The target is a thioredoxin domain-containing protein from Cytophagales, possibly a single domain of it: MQNRVLYFTSPGCSVCKVLKPKVKSLVEARYPNLEWREINIAEEREIAAQYSVFTVPVLIIELEGKEYVRLIRAFSLDEVQEKTDRIYSLLFEN

The starting binder is an antibody Fv: VH: QVQLVESGGGLVKPGGSLRLSCAASGFNFSKSNLTWIRQAPGQGLEWVSYITYNGSKIYYADSVKGRFTISRDNAKNSLFLQMNSLRVEDTAVYYCARIDFRGWLLVWGQGTTVTVSS VL: DIQMTQSPSSLSASVGDRVTITCRASQSIYKYLNWYQQKPGKAPKLLIYAASKLQSGVPSRFSGSGSGTDFTLTISSLQPEDFATYYCQQDYDPSQWTFGQGTRLEIK

Predicted complex (target, then binder):
């Protein structure tokens, strides 16, 4: 069972390129117990289909193999932090 | 009561080895990230090593990389630091500390003293 | 490597004085900075986290400010129990956590 942040992107997504370093830095600094995985939907089409991801950017948070957060296209760092804090504390707070 | 207790410190000659232990109680050890921090006599704090709750991420300060190995045993609520090829500059009080889920060091042990001297 | 530089390295002050200690990071660490207090023979104690947030049980005379590279710890009215050594610490990059060299606050 894995605790992961899945970041879905594509080569032609300029928004994804700008957002990625910001979200990745946030996750690595504040959520070290979540593994960062970037998925290029043009290259990993089977995985994109498994998660029903048809547009980018998409950020999905899985805890112990189950999806708890899905943020699609227009999301901010504040929204990422708010949603992640809630579920991260449930699993890792005392 | 949340507690961390270090042991295994002592006097050792340069080039020698020691293994430090940190026994934890009063919190969910298997969900906690842990770190070793040291303080040389009369000096400031120096981070040594960091291990995530499941051991999947391990980091070392450059000054100890290749010589020290951090490990954990979640079944025994224990953190370890294997110190090899010890140098005089490794002389310090060694603290283990719990990294709270929010990322800061709320709980520290009392420390164990390592002295590396000819 | 992220270097943390504290200033001053020591200072003397009287009970009731306002004290300011600064910490500078060699690169932006956003707000990922903590302040610790250490008394002789004791392990450090967390005072401030996320640059400006007070840890539970810490008196309100302690405050923190700053972001990016420049940070400040302020004690608004020194008390006898505040004479100690203070450390800043960045927790931005878990692969290279670093502390400032410390500021020793002594009674004048």
């Amino acid at each position: 069972m894995q605790n992961r942040v899945l970041y879905f992107t594509s080569p032609g997504c300029s928004v994804c390129k700008v957002l990625k370093p910001k979200v990745k830095s946030l996750v690595e600094a504040r959520y070290p117990n979540l593994e960062w995985r970037e998925i290029n939907i043009a290259e990993e089409r089977e995985i994109a289909a498994q998660y029903s991801v048809f547009t980018v950017p998409v950020l999905i948070i899985e805890l112990e193999g189950k999806e708890y957060v899905r943020l699609i296209r227009a999301f901010s760092l504040d929204e990422v932090q708010e949603k992640t804090d809630r579920i991260y504390s449930l699993l890792f707070e005392n | 009561q949340v507690q961390l207790v270090e042991s295994g410190g002592g006097l050792v000659k340069p080039g020698g080895s020691l293994r430090l232990s940190c026994a934890a109680s009063g919190f969910n050890f298997s969900k906690s990230n842990l770190t070793w921090i040291r303080q040389a006599p009369g000096q400031g704090l120096e981070w040594v090593s960091y291990i995530t709750y499941n051991g999947s991420k391990i980091y070392y300060a450059d000054s100890v990389k290749g010589r020290f190995t951090i490990s954990r045993d979640n079944a025994k609520n224990s953190l370890f630091l294997q110190m090899n090829s010890l140098r005089v500059e490794d002389t310090a009080v060694y603290y283990c500390a719990r990294i709270d889920f929010r990322g800061w060091l709320l709980v520290w042990g009392q420390g164990t003293t390592v002295t590396v001297s000819s | 490597d992220i270097q943390m530089t504290q200033s001053p390295s020591s200072l003397s002050a009287s009970v009731g004085d306002r004290v300011t200690i600064t910490c500078r990071a060699s690169q932006s660490i956003y707000k990922y900075l903590n302040w610790y207090q250490q008394k002789p023979g004791k392990a450090p104690k967390l005072l401030i986290y996320a640059a400006s947030k007070l840890q539970s049980g810490v008196p309100s005379r302690f405050s923190g400010s700053g972001s990016g590279t420049d940070f400040t710890l302020t004690i608004s009215s020194l008390q006898p129990e505040d004479f100690a050594t203070y450390y800043c610490q960045q927790d931005y990059d878990p692969s290279q956590w670093t502390f400032g060299q410390g500021t020793r606050l002594e009674i004048k």

The site spans target Ala29 and Arg30 on one helix, the loop at Pro32 and Asn33, Asn3 on a strand, and the C-terminal stretch from Tyr88 to Asn94. Numbering is sequential along each chain, not by an antibody scheme. Antibody residues are marked VH or VL, and their partners belong to the target. All structures and binding changes here are computed predictions, with nothing measured in the lab. Each step mutates the parent, the best design so far.

Step 1 changes VH Phe27 to Asn, and predicted binding is reduced. The phenylalanine only grazes target Asn94, and the variant cannot be placed confidently on the target. An aromatic here often supports the fold of CDR-H1, which may matter more than the contact.

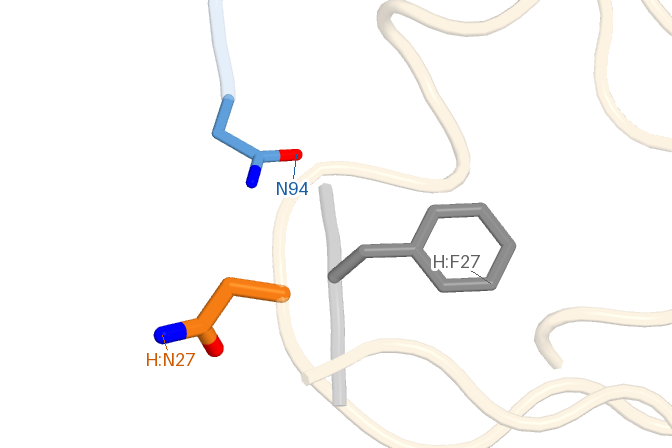
VH Phe27 to Asn near target Asn94, overlaid on the parent's pose, with the old side chain gray, the new one orange and the target blue. Dashes in these pictures mark polar contacts in a single prediction; the text counts only contacts that most of the models share.

Step 2, VH Ile58 to Lys, gives a predicted gain. Neither side chain holds a steady target contact. Elsewhere, VH Lys31 trades its hydrogen bond to the Leu91 backbone for a salt bridge with Glu64, and VL Tyr32 stops packing against Ala29. The benefit appears indirect, perhaps from the added positive charge. This variant becomes the parent.

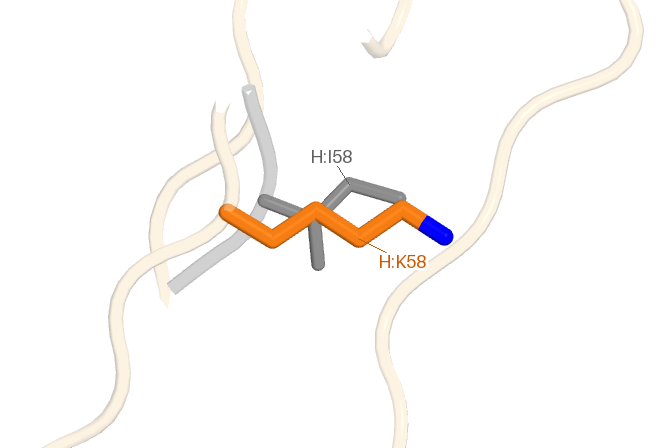
VH Ile58 to Lys, with no target residue close enough to draw.

Step 3 combines VH Thr52 to Asn, VH Ser56 to Asp and VH Lys58 to Ile. Predicted binding is greatly reduced, and no reliable pose emerges. Of the old residues, only the threonine reaches the target, lightly, at Pro32 and Asn33. The set undoes the previous gain and puts an acid near target Glu35, either of which could contribute.

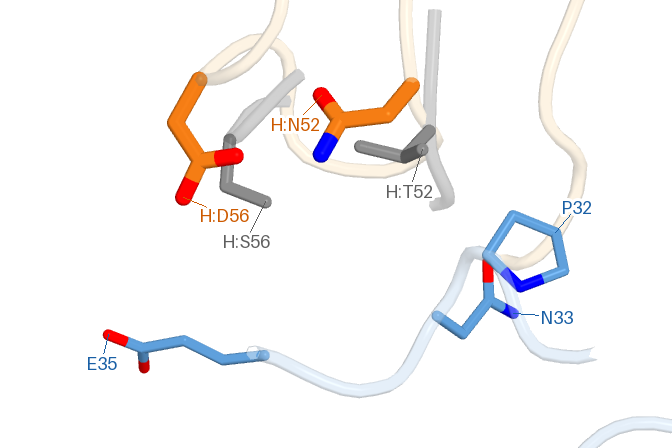
VH Thr52 to Asn and VH Ser56 to Asp, with target Pro32, Asn33 and Glu35.

Step 4 pairs VH Thr52 to Tyr with VL Tyr92 to Trp, for a large predicted loss. In the parent, VH Thr52 brushes Pro32 and Asn33, while VL Tyr92 brushes Ala29 and Arg30. Both mutations add bulk, so crowding is plausible, but the pose is too uncertain to show where.

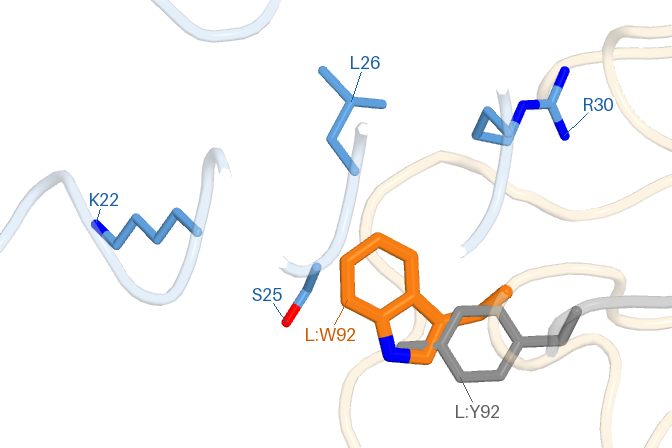
VL Tyr92 to Trp, with target Lys22, Ser25, Leu26 and Arg30.

In step 5, VH Asn54 to Asp alone sharply reduces predicted binding. The asparagine has no steady target contact and the variant has no dependable pose, so contacts offer no explanation. Since the two side chains are nearly the same shape, negative charge at this spot in CDR-H2 is the likely problem.

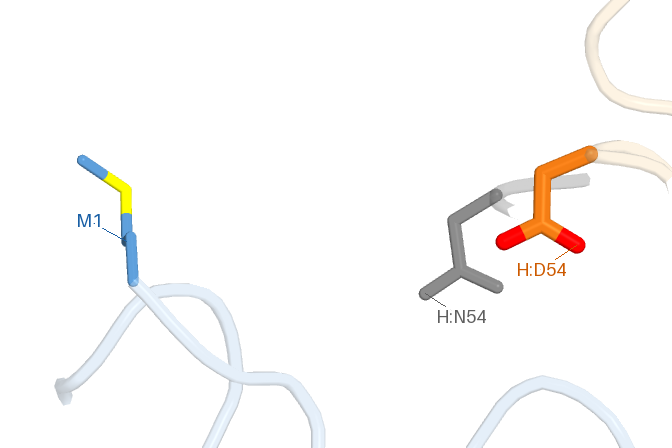
VH Asn54 to Asp, with target Met1.

Step 6 makes VH Thr52 to Glu and VH Phe101 to Trp. The predicted loss is large, with the variant's placement unresolved. The parent's phenylalanine packs against Tyr88, Ser89, Phe92 and Glu93. Tryptophan may be too big for that surface, or glutamate may sit badly beside the nonpolar ring of Pro32.

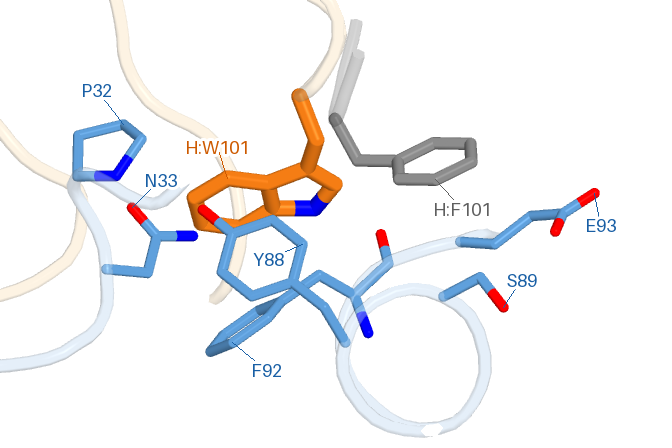
VH Phe101 to Trp, overlaid on the parent's pose, with target Pro32, Asn33, Tyr88, Ser89, Phe92 and Glu93.

Step 7 takes VH Thr52 to Glu, VH Asn54 to Asp and VH Lys58 to Ile. Predicted binding is much reduced, and no credible pose is found. These positions contribute little direct contact, but together the mutations make CDR-H2 considerably more negative. VH Asp54 is already costly alone, so the others' share is unknown.

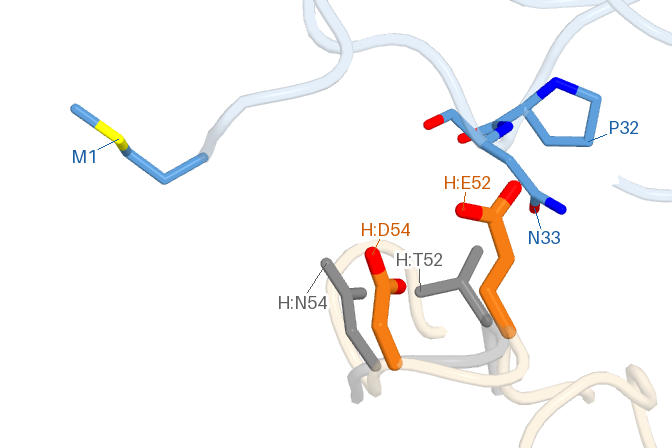
VH Thr52 to Glu and VH Asn54 to Asp, overlaid on the parent's pose, with target Met1, Pro32 and Asn33.

Step 8 brings VH Ser56 to Thr, VH Lys57 to Met and VL Asp91 to Tyr, and a large predicted loss follows. The new contacts cannot be read reliably. In the parent, the serine has no steady partner, the lysine hydrogen-bonds to the Pro32 backbone, and the aspartate makes a salt bridge and a backbone hydrogen bond with Arg30. Methionine lacks the lysine's donor group, and tyrosine may crowd Arg30.

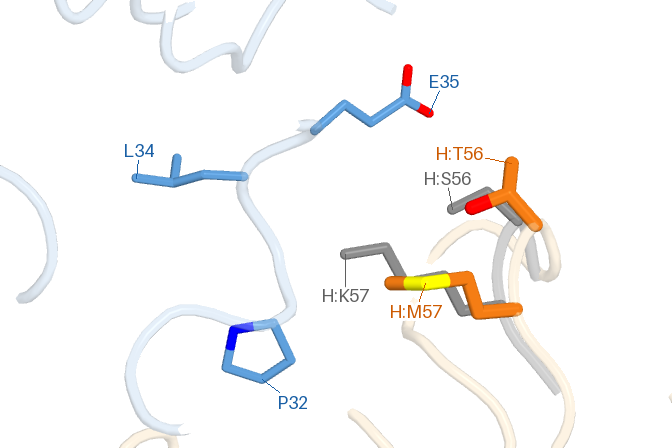
VH Lys57 to Met and VH Ser56 to Thr, overlaid on the parent's pose, with target Pro32, Leu34 and Glu35.

With VH Ser32 to Ala and VH Tyr50 to Ile in step 9, predicted binding is strongly reduced and the pose becomes uncertain. The old residues only skim Asn94 and Pro32, respectively. Such light contacts do not account for the loss, so one or both may help shape the binding loops.

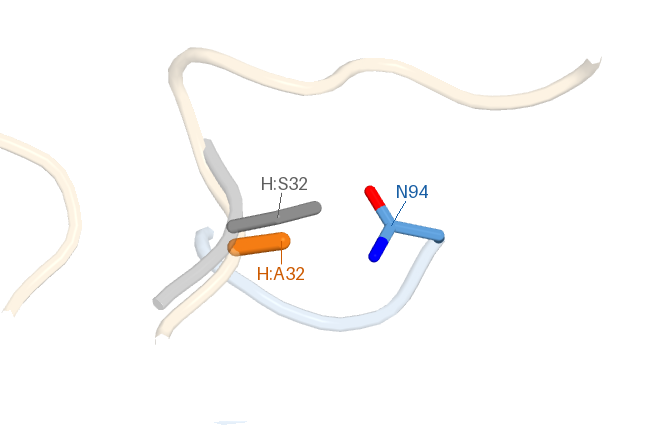
VH Ser32 to Ala, with target Asn94.

Step 10 is VH Asn33 to Asp with VL Tyr32 to Phe. The result is a large predicted loss, without a trustworthy pose. The parent's VH Asn33 hydrogen-bonds to the target's own Asn33, and VL Tyr32 lies against Arg30. Each mutation removes a side-chain hydrogen-bond donor, and the aspartate also brings charge into the interface; their effects cannot be separated.

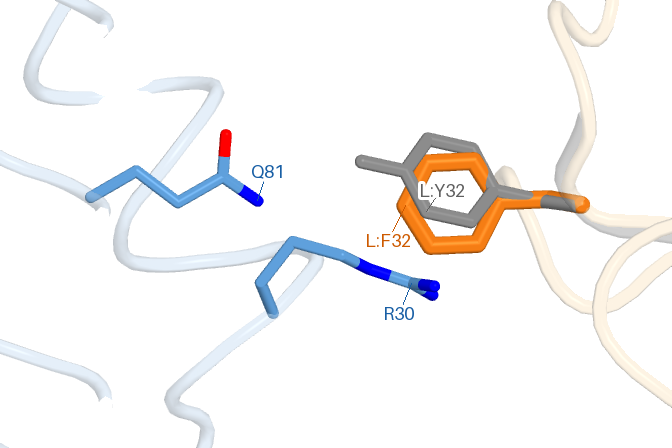
VL Tyr32 to Phe, overlaid on the parent's pose, with target Arg30 and Gln81.

Step 11 tries VH Tyr53 to Trp and VH Phe101 to Tyr. Predicted binding is greatly reduced, leaving the placement in doubt. VH Tyr53 hydrogen-bonds to Asn3 and packs against target Asn33 and Phe92, a double role that a larger ring without a hydroxyl may not fill. VH Phe101 also lies against Phe92, so both of these aromatic contacts are altered at once.

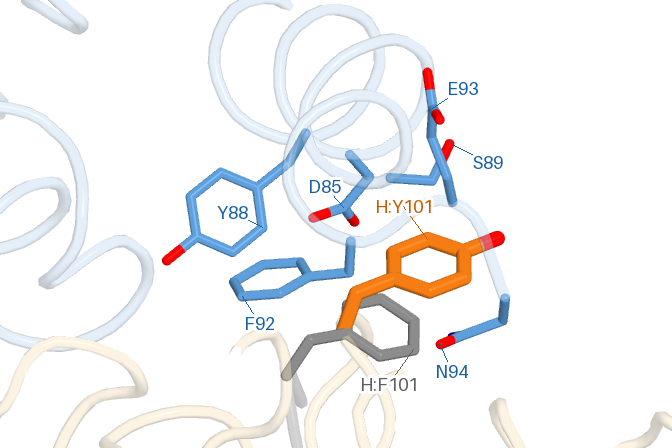
VH Phe101 to Tyr, with target Asp85, Tyr88, Ser89, Phe92, Glu93 and Asn94.

Step 12 joins VH Tyr50 to Lys, VH Phe101 to Leu and VL Tyr92 to Phe, at a large predicted loss. No pose is convincing. Both tyrosines touch the target only lightly, whereas the phenylalanine has a broad footprint on the C-terminal stretch. Leucine may cover that poorly, though the other mutations could be just as responsible.

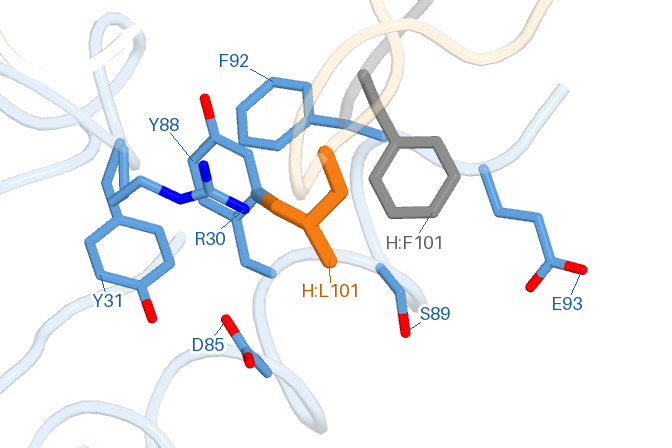
VH Phe101 to Leu, with target Arg30, Tyr31, Asp85, Tyr88, Ser89, Phe92 and Glu93.

Step 13 changes both VH Tyr53 and VH Phe101 to Glu. Predicted binding is sharply reduced, and the model cannot settle on a pose. The rings that packed against Phe92 give way to carboxylates, probably a poor match for a hydrophobic patch bordered by Glu93.

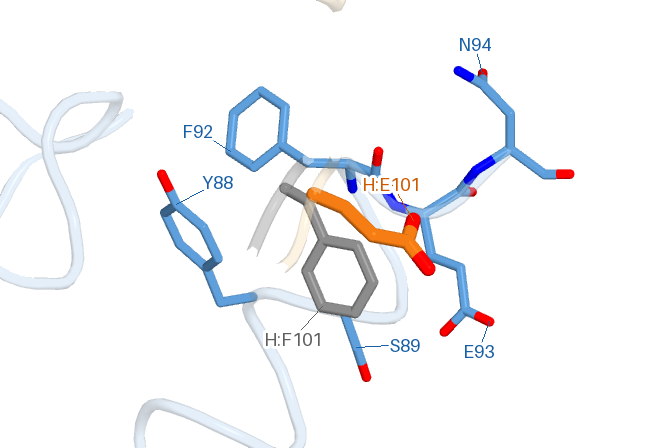
VH Phe101 to Glu, overlaid on the parent's pose, with target Tyr88, Ser89, Phe92, Glu93 and Asn94.

Step 14 couples VH Asn54 to Asp with VL Asp91 to Asn, giving a predicted loss. The pose is again unreliable, and asparagine cannot keep the salt bridge to Arg30. Yet the loss is smaller than with VH Asp54 alone, which suggests that VL Asn91 offsets some of the cost.

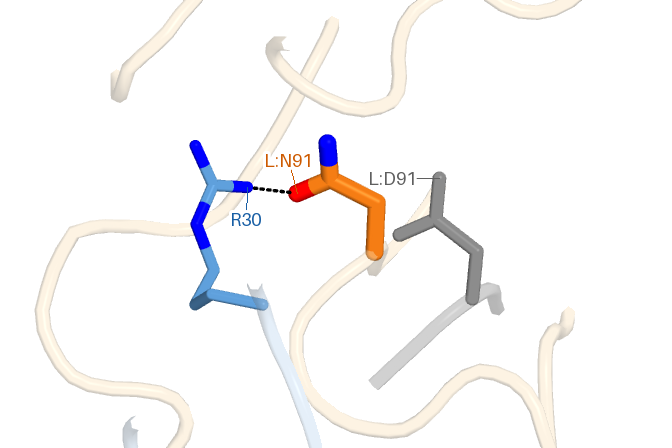
VL Asp91 to Asn, with target Arg30.

In step 15, VH Ser56 to Asn and VL Tyr92 to Trp leave predicted binding improved. Where the tyrosine only brushed Ala29 and Arg30, tryptophan packs against both and adds a backbone hydrogen bond to Arg30. The new asparagine just reaches Glu35. Elsewhere, VH Thr52 settles against Pro32, VH Arg102 makes a backbone hydrogen bond to Arg30, and VL Tyr32 hydrogen-bonds to Gln81.

The broader ring plausibly suits this helix face, although neither mutation is tested alone. Its acceptance here points to VH Tyr52 as the trouble in step 4. Both mutations pass into the parent.

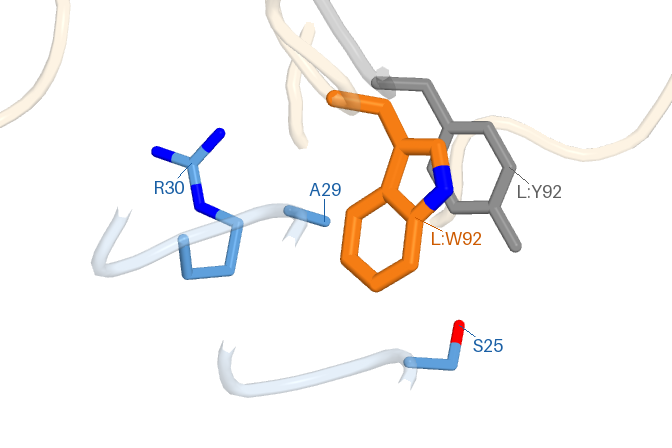
VL Tyr92 to Trp, with target Ser25, Ala29 and Arg30.

Step 16 combines VH Phe101 to Tyr, VL Asp91 to Asn and VL Asp93 to Asn, for a large predicted gain. The tyrosine keeps the packing on Ser89, Phe92 and Glu93 but not Tyr88. VL Asn91 retains the backbone hydrogen bond to Arg30 without the salt bridge, and VL Asn93 rests on Ala29 as the aspartate did.

These contacts do not explain the gain. Neutral amides may be cheaper to bury than carboxylates, consistent with step 14, but no single mutation can take the credit. The result also casts suspicion on VH Trp53 in step 11. All three mutations are carried forward.

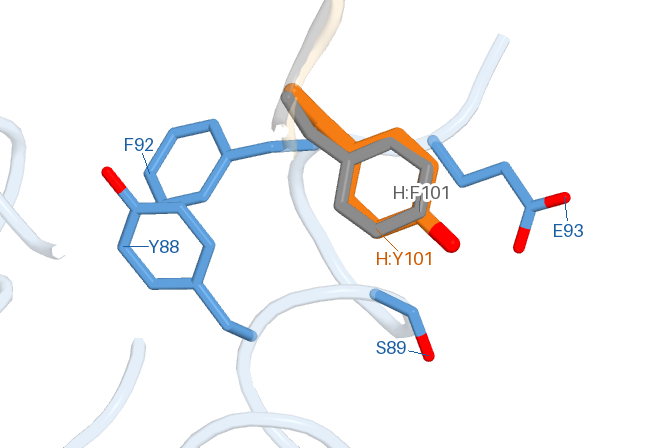
VH Phe101 to Tyr, with target Tyr88, Ser89, Phe92 and Glu93.

Step 17 changes VH Asp100 to Gly, and predicted binding is reduced. The aspartate has no steady target contact, while glycine comes just within reach of Glu93 and Asn94. VH Asn28 loses its backbone hydrogen bond to Asn94 and packs on Glu93, which VH Tyr101 lets go. VH Lys31 swaps its bond to the Leu91 backbone, present again in this parent, for a Glu64 salt bridge and a backbone bond with Glu93. Glycine may loosen CDR-H3, so removing an acid is not always helpful.

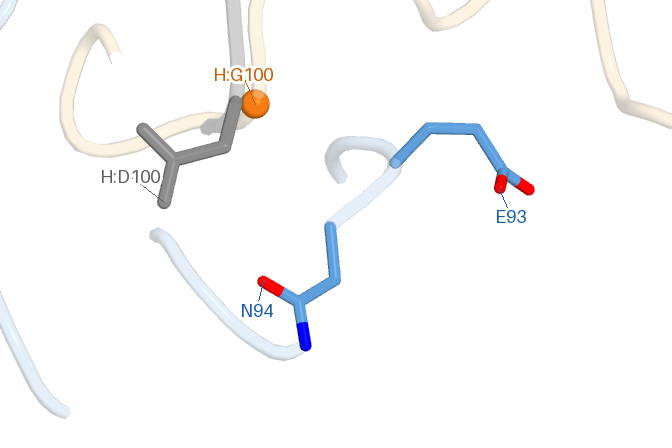
VH Asp100 to Gly, with target Glu93 and Asn94.

Step 18 makes VH Leu34 to Met, VH Asp100 to Gly and VL Trp97 to Ile. The predicted loss is large. VH Asn28 and VH Lys31 rearrange as with glycine alone, and VH Arg102 also loses its backbone hydrogen bond to Arg30. Neither VH position 34 nor VL position 97 steadily contacts the target, before or after, so the extra cost may come from disturbed packing beneath the loops.

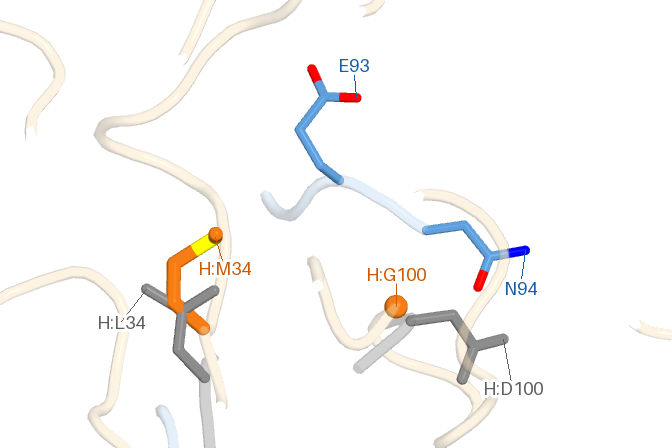
VH Asp100 to Gly and VH Leu34 to Met, with target Glu93 and Asn94.

The best design is the step 16 variant, with a confidently modelled interface and predicted binding much improved over the start. It carries VH Asn56, Lys58 and Tyr101, and VL Asn91, Trp92 and Asn93: VH: QVQLVESGGGLVKPGGSLRLSCAASGFNFSKSNLTWIRQAPGQGLEWVSYITYNGNKKYYADSVKGRFTISRDNAKNSLFLQMNSLRVEDTAVYYCARIDYRGWLLVWGQGTTVTVSS VL: DIQMTQSPSSLSASVGDRVTITCRASQSIYKYLNWYQQKPGKAPKLLIYAASKLQSGVPSRFSGSGSGTDFTLTISSLQPEDFATYYCQQNWNPSQWTFGQGTRLEIK

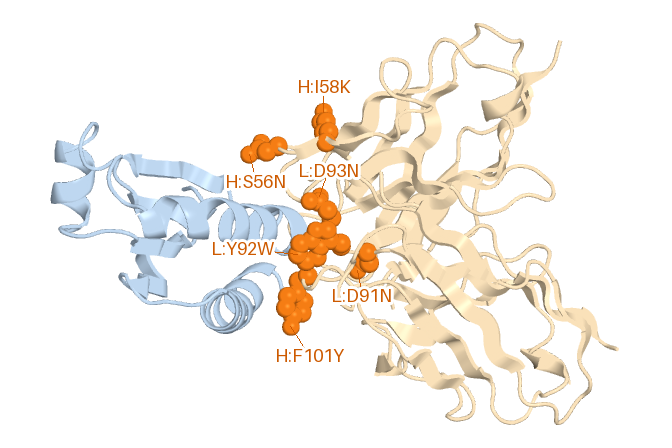
The whole final complex, with the target pale blue, the binder pale orange and side chains that differ from the start as orange spheres.

Against this target, the predictions favor aromatic packing supported by hydrogen bonds. Around target Ala29 and Arg30, they favor tryptophan at VL 92, tyrosine at VL 32 and neutral amides at VL 91 and 93. Arg30 is held by backbone hydrogen bonds from VL 91, VL 92 and VH Arg102, and a salt bridge to it appears dispensable. Around target Phe92, they favor tyrosine at VH 53 and a ring of tyrosine or phenylalanine size at VH 101. The target loop from Pro32 to Leu34 is best met by a small threonine at VH 52 and the polar groups of VH Asn33 and Lys57, while VH Asn28 and Lys31 hold the C-terminal end.

The predictions disfavor added acids in CDR-H2, most clearly at VH 54, and, from combined mutations only, larger side chains at VH 52 and 53. They also favor keeping VH Phe27, Asp100 and Lys58, which matter despite having little or no direct contact with the target.